# Minibinder swaps at the tRNA-binding domain of a phenylalanine–tRNA ligase

The surface this binder covers is a patch of strands bearing leucine, valine and methionine side chains, bordered by loops, a short helical stretch and charges of both signs. It belongs to the tRNA-binding domain of the phenylalanine–tRNA ligase beta subunit from Symbiobacterium thermophilum.

Target sequence: NPGVEGVVVGRVVAMERHPNADTLWVCQVDVGGGRVLQILTGAQNVTVGALVPAAVPGAKLPGGVTMGVKKLRGLDSHGMLCSEAELQVGDDADGILILPPEPGLEPGMDVA

Starting minibinder, 94 residues: MLRELIERLYFGEGADEFDLSKRKKLVKEALDEVEKSGEFSEKALELLRFIFSSFAPIAIPGVSEEEYEKMSRDEKVDAMVRHFKEILKAYERQ

This is the structural model for those sequences.
Amino acid sequence: NPGVEGVVVGRVVAMERHPNADTLWVCQVDVGGGRVLQILTGAQNVTVGALVPAAVPGAKLPGGVTMGVKKLRGLDSHGMLCSEAELQVGDDADGILILPPEPGLEPGMDVA
Amino acid sequence: MLRELIERLYFGEGADEFDLSKRKKLVKEALDEVEKSGEFSEKALELLRFIFSSFAPIAIPGVSEEEYEKMSRDEKVDAMVRHFKEILKAYERQ
């Protein structure tokens, strides 16, 4: 999609509840190339093993928006996990897009 | 009204609502109120809904993570307001 760069396939390899926020999950996300990033999400539909779209730091979104790192309740989030709405591939913004397993879909690949 | 939205949704009542579904509803309510003012275009409201609903971790040009974390609440709000104005201008021109 025009204006979207740096959103990659990530695999959630670990999750834990944020110690200071009831509905916030602390995810460890394999984004390929031997990199695992900590990304926080308020979505309740993510599970360990899931493939998700990850907008990593430096990712570009419409409007000149650049993803960075933000501290939420004392823990860093290195980018964010995306819904259909954020990727402009659908209207669902109530949960993270869970990518179905397809041949060749691997962490670090660009998400179209 | 942008400063008030940022204060409400990032530093005030909305700062603790991390459940994505509930946050989307809170953000919609806030933006519906602001829409009545006529201050923001439809494109601006579209982008603000996205940013606020996701708690998007937007990099502020010229401000490192370390610098931002050392800022007071008022300084953080000021920096966000300035940057969000730039983002909105760019988006509205597309």

The structures and all effects on binding come from computational prediction, not measurement. Each variant makes swaps in the working design, meaning the best binder so far, and is compared with it.

## K24R + F50I

Binder Lys24, in helix 2, rests against target Ala93, while Phe50, in helix 3, touches target Leu61, Met80 and Glu86. One would expect the K24R + F50I variant to bind more tightly than the starting design.

Arg24 keeps the Ala93 contact and adds a salt bridge to target Asp94, while Ile50 touches only Glu86. Binder Tyr91 also gains a hydrogen bond to target Gln88. The new charge pair or the smaller side chain may help, but neither swap is tested alone. Both enter the working design.

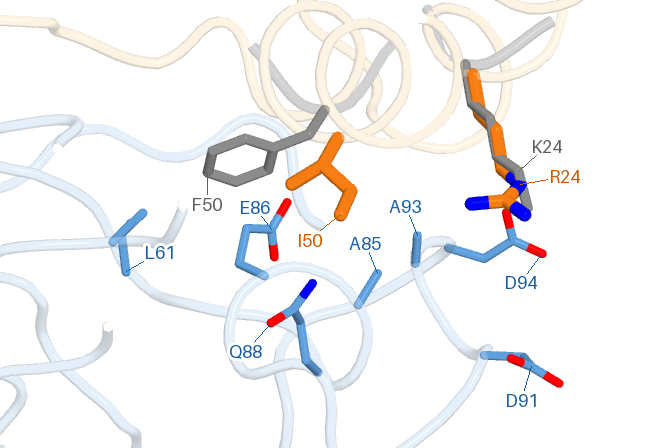
K24R + F50I near target Leu61, Glu86, Ala93 and Asp94, with old side chains gray, new ones orange and target residues blue. These views use one predicted model apiece and draw its polar contacts as dashes; the description keeps to bonds found in a majority of the models.

## E65Y

Binder Glu65, in helix 4, lies against target Val69 and close to the like charge of Asp76. In the E65Y variant, the predicted interaction is strengthened.

Tyr65 still touches Val69 and now contacts Asp76 and hydrogen-bonds to it, probably replacing repulsion with attraction. The swap is kept.

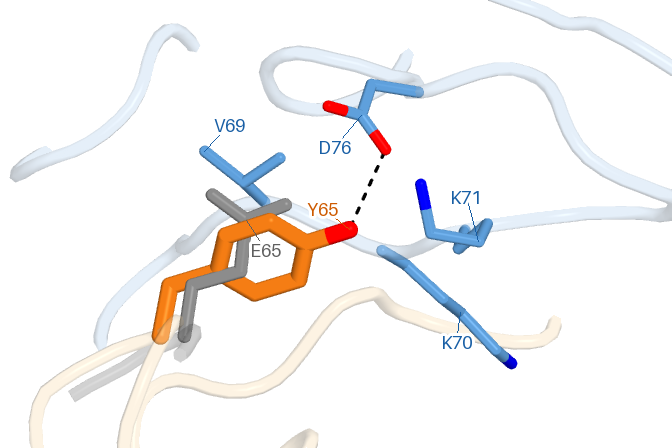
E65Y beside target Val69, Lys70, Lys71 and Asp76.

## Y10E

In the working design, Tyr10 of helix 1 leans on target Lys70. Y10E pushes predicted binding upward.

Glu10 forms a salt bridge with that lysine, which seems to suit an opposite charge better than a ring. The swap carries forward.

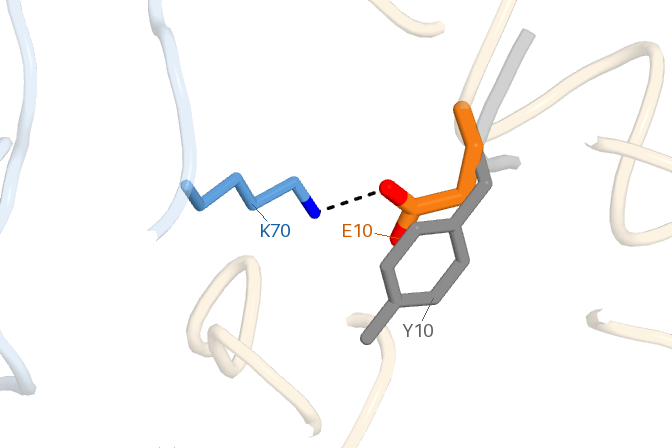
Y10E beside target Lys70.

## I50Y

Binder Ile50 sits against target Glu86. Put simply, I50Y is expected to make the binder stick less tightly.

Tyr50 reaches no additional partner, and binder Leu20 loses its backbone hydrogen bond to target Gly42. A bulky ring here may shift how the binder sits. Ile50 stays.

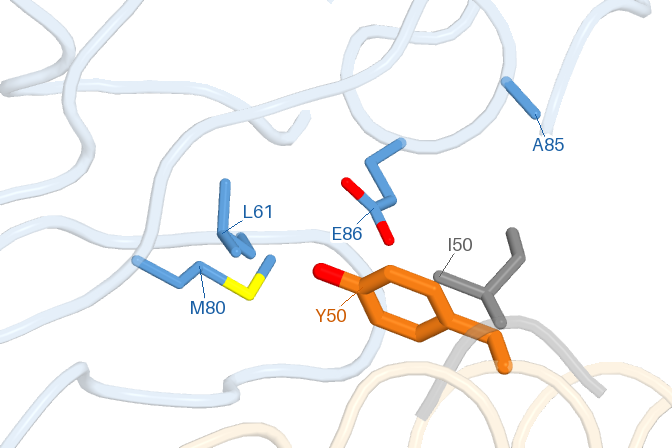
I50Y with target Leu61, Met80, Ala85 and Glu86.

## Y65W

Binder Tyr65 touches target Val69, Lys70 and Asp76, with a hydrogen bond to the aspartate. In this binder, Y65W reduces modelled binding.

Tryptophan extends to target Lys71 but gives up the hydrogen bond, suggesting that the hydroxyl matters more than extra ring surface. Tyr65 is retained.

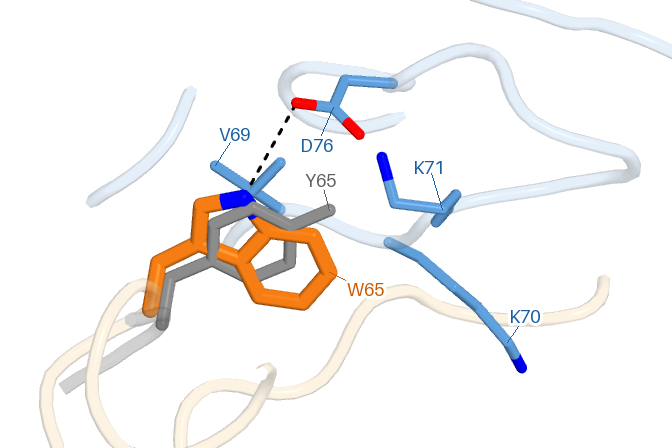
Y65W with target Val69, Lys70, Lys71 and Asp76.

## L20F

Binder Leu20, in helix 2, nestles against target Ala43, Asp94 and Gly95 and shares a backbone hydrogen bond with Gly42. Think of L20F as a predicted downgrade to binding.

Phe20 touches Gly42, Ala43 and Asp94, but the backbone bond and the Gly95 contact disappear. The ring probably fits this spot less well than leucine, which remains.

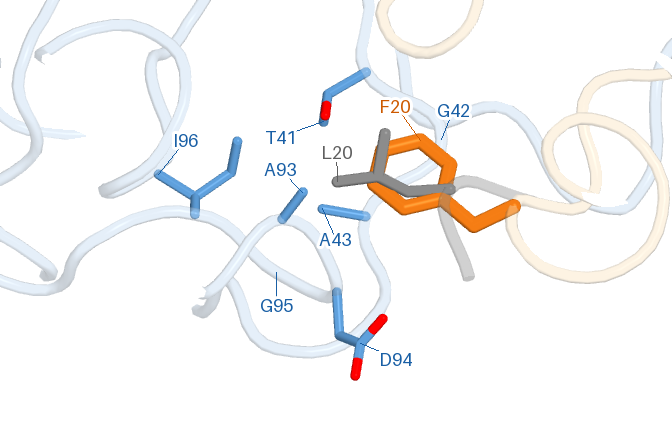
L20F among target Gly42, Ala43, Asp94 and Gly95.

## I50D

This swap puts an acid in place of binder Ile50, which contacts target Glu86. One would expect the I50D variant to bind more weakly than the working design.

Asp50 hardly reaches Glu86, and binder Tyr91 loses its hydrogen bond to target Gln88. A short, negative side chain is plausibly a poor neighbor for glutamate. The swap is dropped.

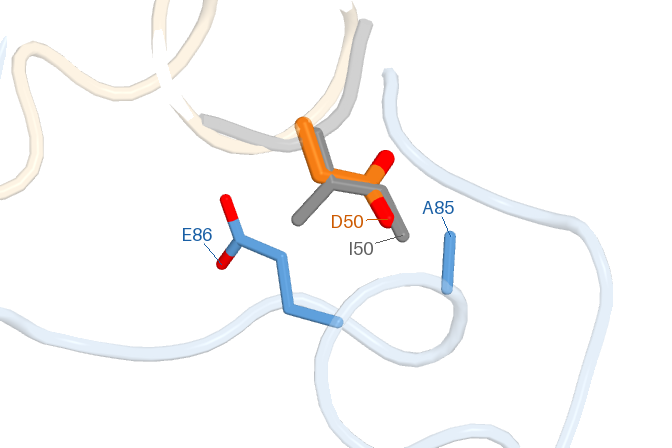
I50D beside target Ala85 and Glu86.

## A90G

Binder Ala90, in helix 5, only grazes target Gly63. In the A90G variant, the computed interaction is weakened.

Gly90 has no consistent partner, and binder Ile87 loses contact with Gly63. These small changes explain little, though glycine may loosen the helix. Ala90 stays.

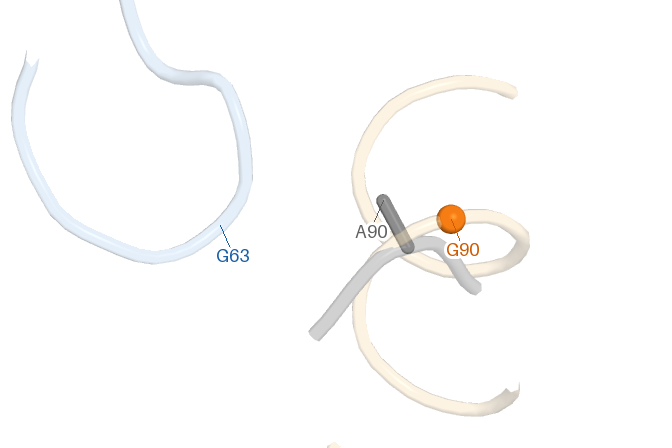
A90G near target Gly63.

## F18W + A56V

Both positions lie in binder loops. Phe18 touches target Ala21, Leu24 and Arg73, while Ala56 just brushes target Met67, Lys70 and Met80. Basically, F18W + A56V leaves predicted binding about where it is.

Trp18 adds target Leu72 and Val56 settles against Met80, but binder Asp16 loses its salt bridge to Arg73. Gains and losses may cancel, although the separate effects are unknown. Neither swap is kept.

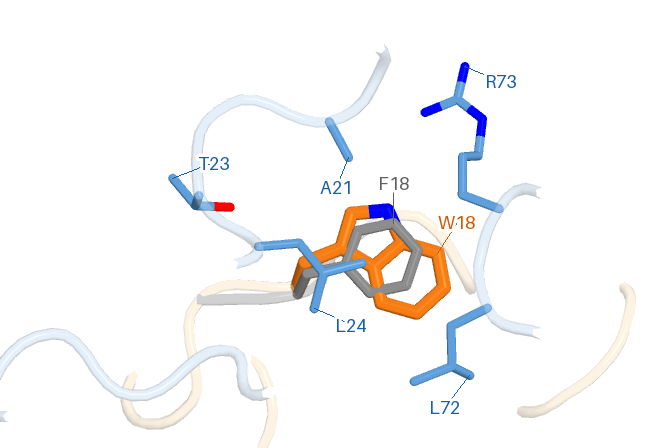
F18W with target Ala21, Leu24, Leu72 and Arg73.

## L20Y

Tyrosine replaces binder Leu20, the backbone partner of target Gly42 and neighbor of Ala43, Asp94 and Gly95. L20Y is predicted to make the binder stick less tightly.

Tyr20 touches only Gly42 and Ala43, without the backbone bond. As with phenylalanine, the ring appears to be an awkward shape here, so Leu20 remains.

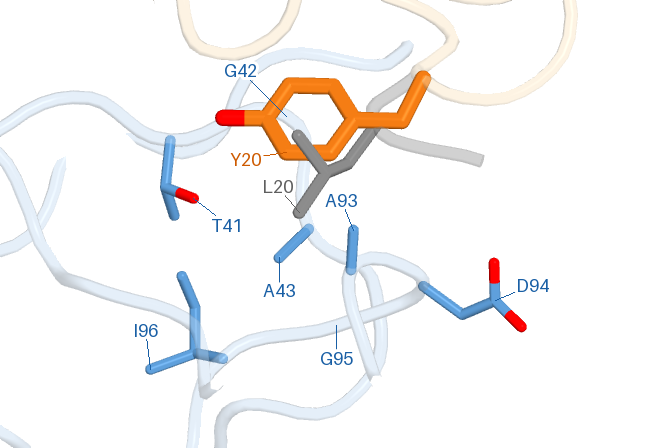
L20Y among target Gly42, Ala43, Asp94 and Gly95.

## A59D

Binder loop residue Ala59 lies against target Thr66, and their backbones share a hydrogen bond. In this binder, A59D reduces computed binding.

Asp59 keeps both interactions, so the contacts do not explain the result. One possibility is the cost of bringing an unpaired charge to the interface. Ala59 is retained.

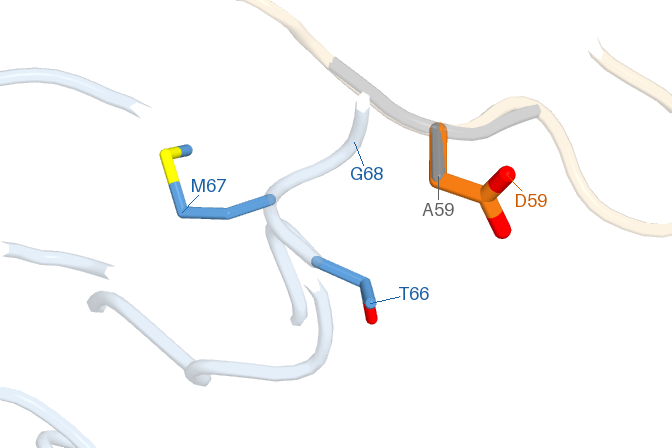
A59D alongside target Thr66, Met67 and Gly68.

## A56L

Binder Ala56 makes only glancing contact with target Met67, Lys70 and Met80. Think of A56L as a roughly neutral swap for predicted binding.

Leu56 reaches target Leu61, Met67 and Met80, while binder Arg24 moves its salt bridge from target Asp94 to Glu86. That rearrangement may offset the added nonpolar contact. The working design is unchanged.

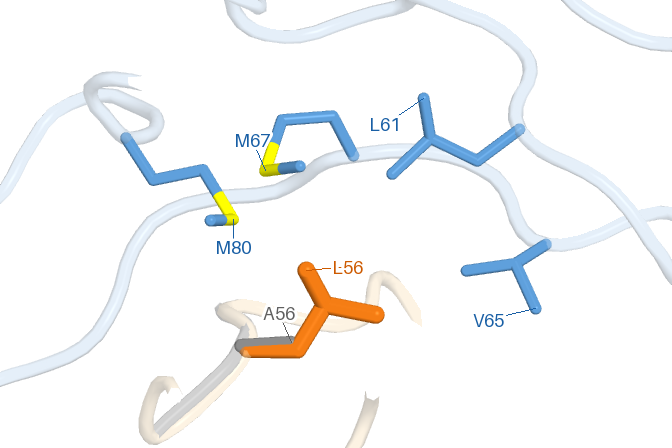
A56L with target Leu61, Val65, Met67 and Met80.

## P57W

Binder loop residue Pro57 sits among target Met67, Val69, Lys70, Gly79 and Met80, with a backbone hydrogen bond to Gly68. One would expect the P57W variant to bind far more weakly than the working design.

Trp57 preserves the backbone bond but otherwise touches only Lys70. The binder's Arg24 salt bridge and Ile50 contact also vanish. Tryptophan is probably too large for the site, and Pro57 stays.

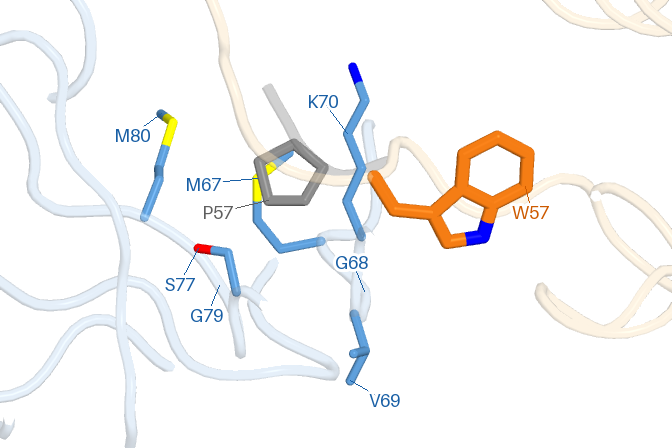
P57W among target Met67, Gly68, Val69, Lys70, Gly79 and Met80.

## L20N + S21D

Binder Leu20 contacts target Gly42, Ala43, Asp94 and Gly95, while its helix neighbor Ser21 scarcely meets Asp94. In the L20N + S21D variant, the modelled interaction is weakened.

Asn20 only skims Gly42 and Ala43, and Asp21 finds no steady partner. Lost nonpolar contact, an acid near Asp94, or both could be responsible. Neither swap carries forward.

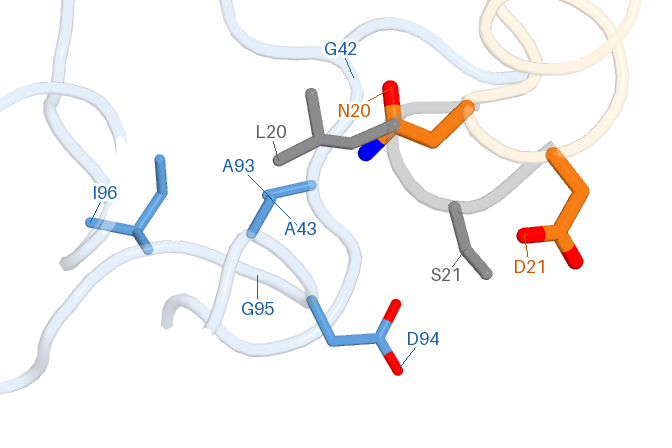
L20N + S21D near target Gly42, Ala43, Asp94 and Gly95.

## A56M

Methionine replaces binder Ala56, which lightly touches target Met67, Lys70 and Met80. A56M pushes predicted binding upward.

Met56 lies against target Leu61 and Met80, while binder Phe55 gains contact with target Leu72, and Pro57 with target Gly68. Leucine reaches the same patch without a gain, so methionine's flexible, unbranched shape may be what helps. The swap joins the working design.

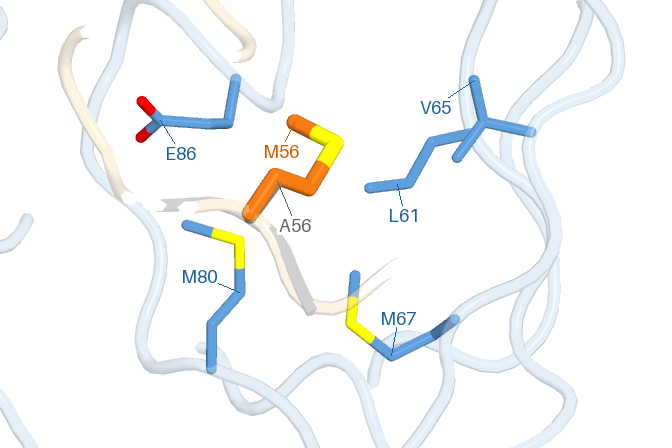
A56M with target Leu61, Val65, Met67 and Met80.

## P57I

Binder Pro57 now touches target Met67 through Lys70, plus Gly79 and Met80, and still bonds to the Gly68 backbone. Put simply, P57I is expected to make the binder stick much less tightly.

Ile57 keeps the backbone bond but loses both methionines, as tryptophan does. Proline's compact ring likely both fits the surface and holds the loop in shape. Pro57 is retained.

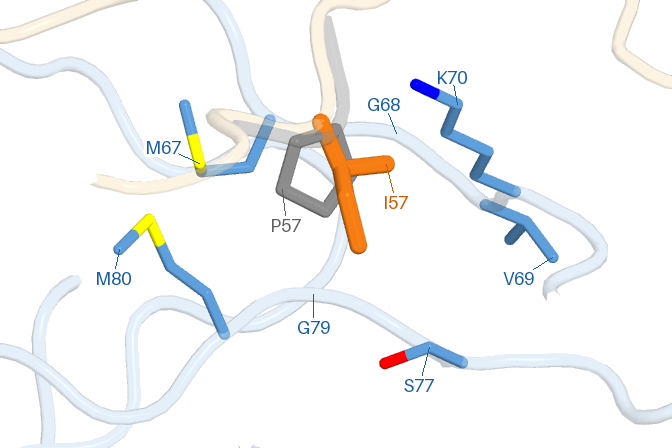
P57I among target Met67, Gly68, Val69, Lys70, Gly79 and Met80.

## Y10E + K24R + F50I + A56M + E65Y

The best design overall carries these five swaps. It is predicted to bind far better than the starting design, and its interface is modelled with confidence.

Final sequence: MLRELIERLEFGEGADEFDLSKRRKLVKEALDEVEKSGEFSEKALELLRIIFSSFMPIAIPGVSYEEYEKMSRDEKVDAMVRHFKEILKAYERQ

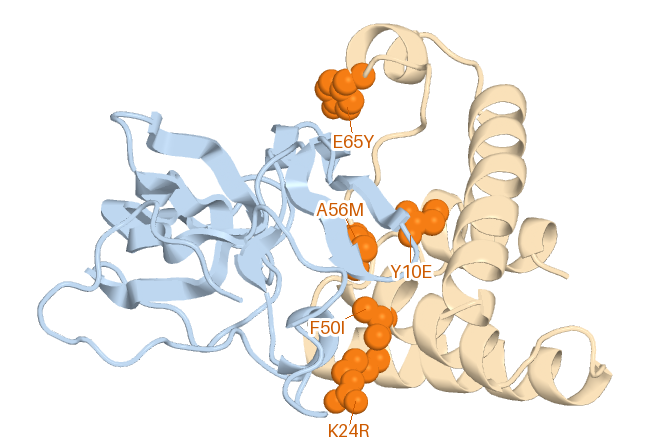
The whole final complex, with the target pale blue, the binder pale orange and side chains that differ from the start as orange spheres.

## What this target wants from a binder

The predictions favor a closely fitted nonpolar loop over the target's strands. Binder Pro57 is the most sensitive position tested, and a flexible Met56 beside it suits target Leu61 and Met80. Backbone hydrogen bonds from binder positions 57 and 59 tie this loop to target Gly68 and Thr66.

Around the loop, they favor complementary polar partners: binder Glu10 for target Lys70, and binder Tyr65 for target Asp76. Binder Arg24 pairs with target Asp94, though its benefit is seen only together with F50I. Medium-sized aliphatic side chains fare best at binder positions 20 and 50, where the final design's leucine and isoleucine rest on target Ala43 and Glu86, respectively.

In the binder, the predictions argue against replacing Pro57, aromatic rings at 20 or 50, aspartate at 50 or 59, tryptophan at 65, glycine at 90 and the polar pair L20N + S21D.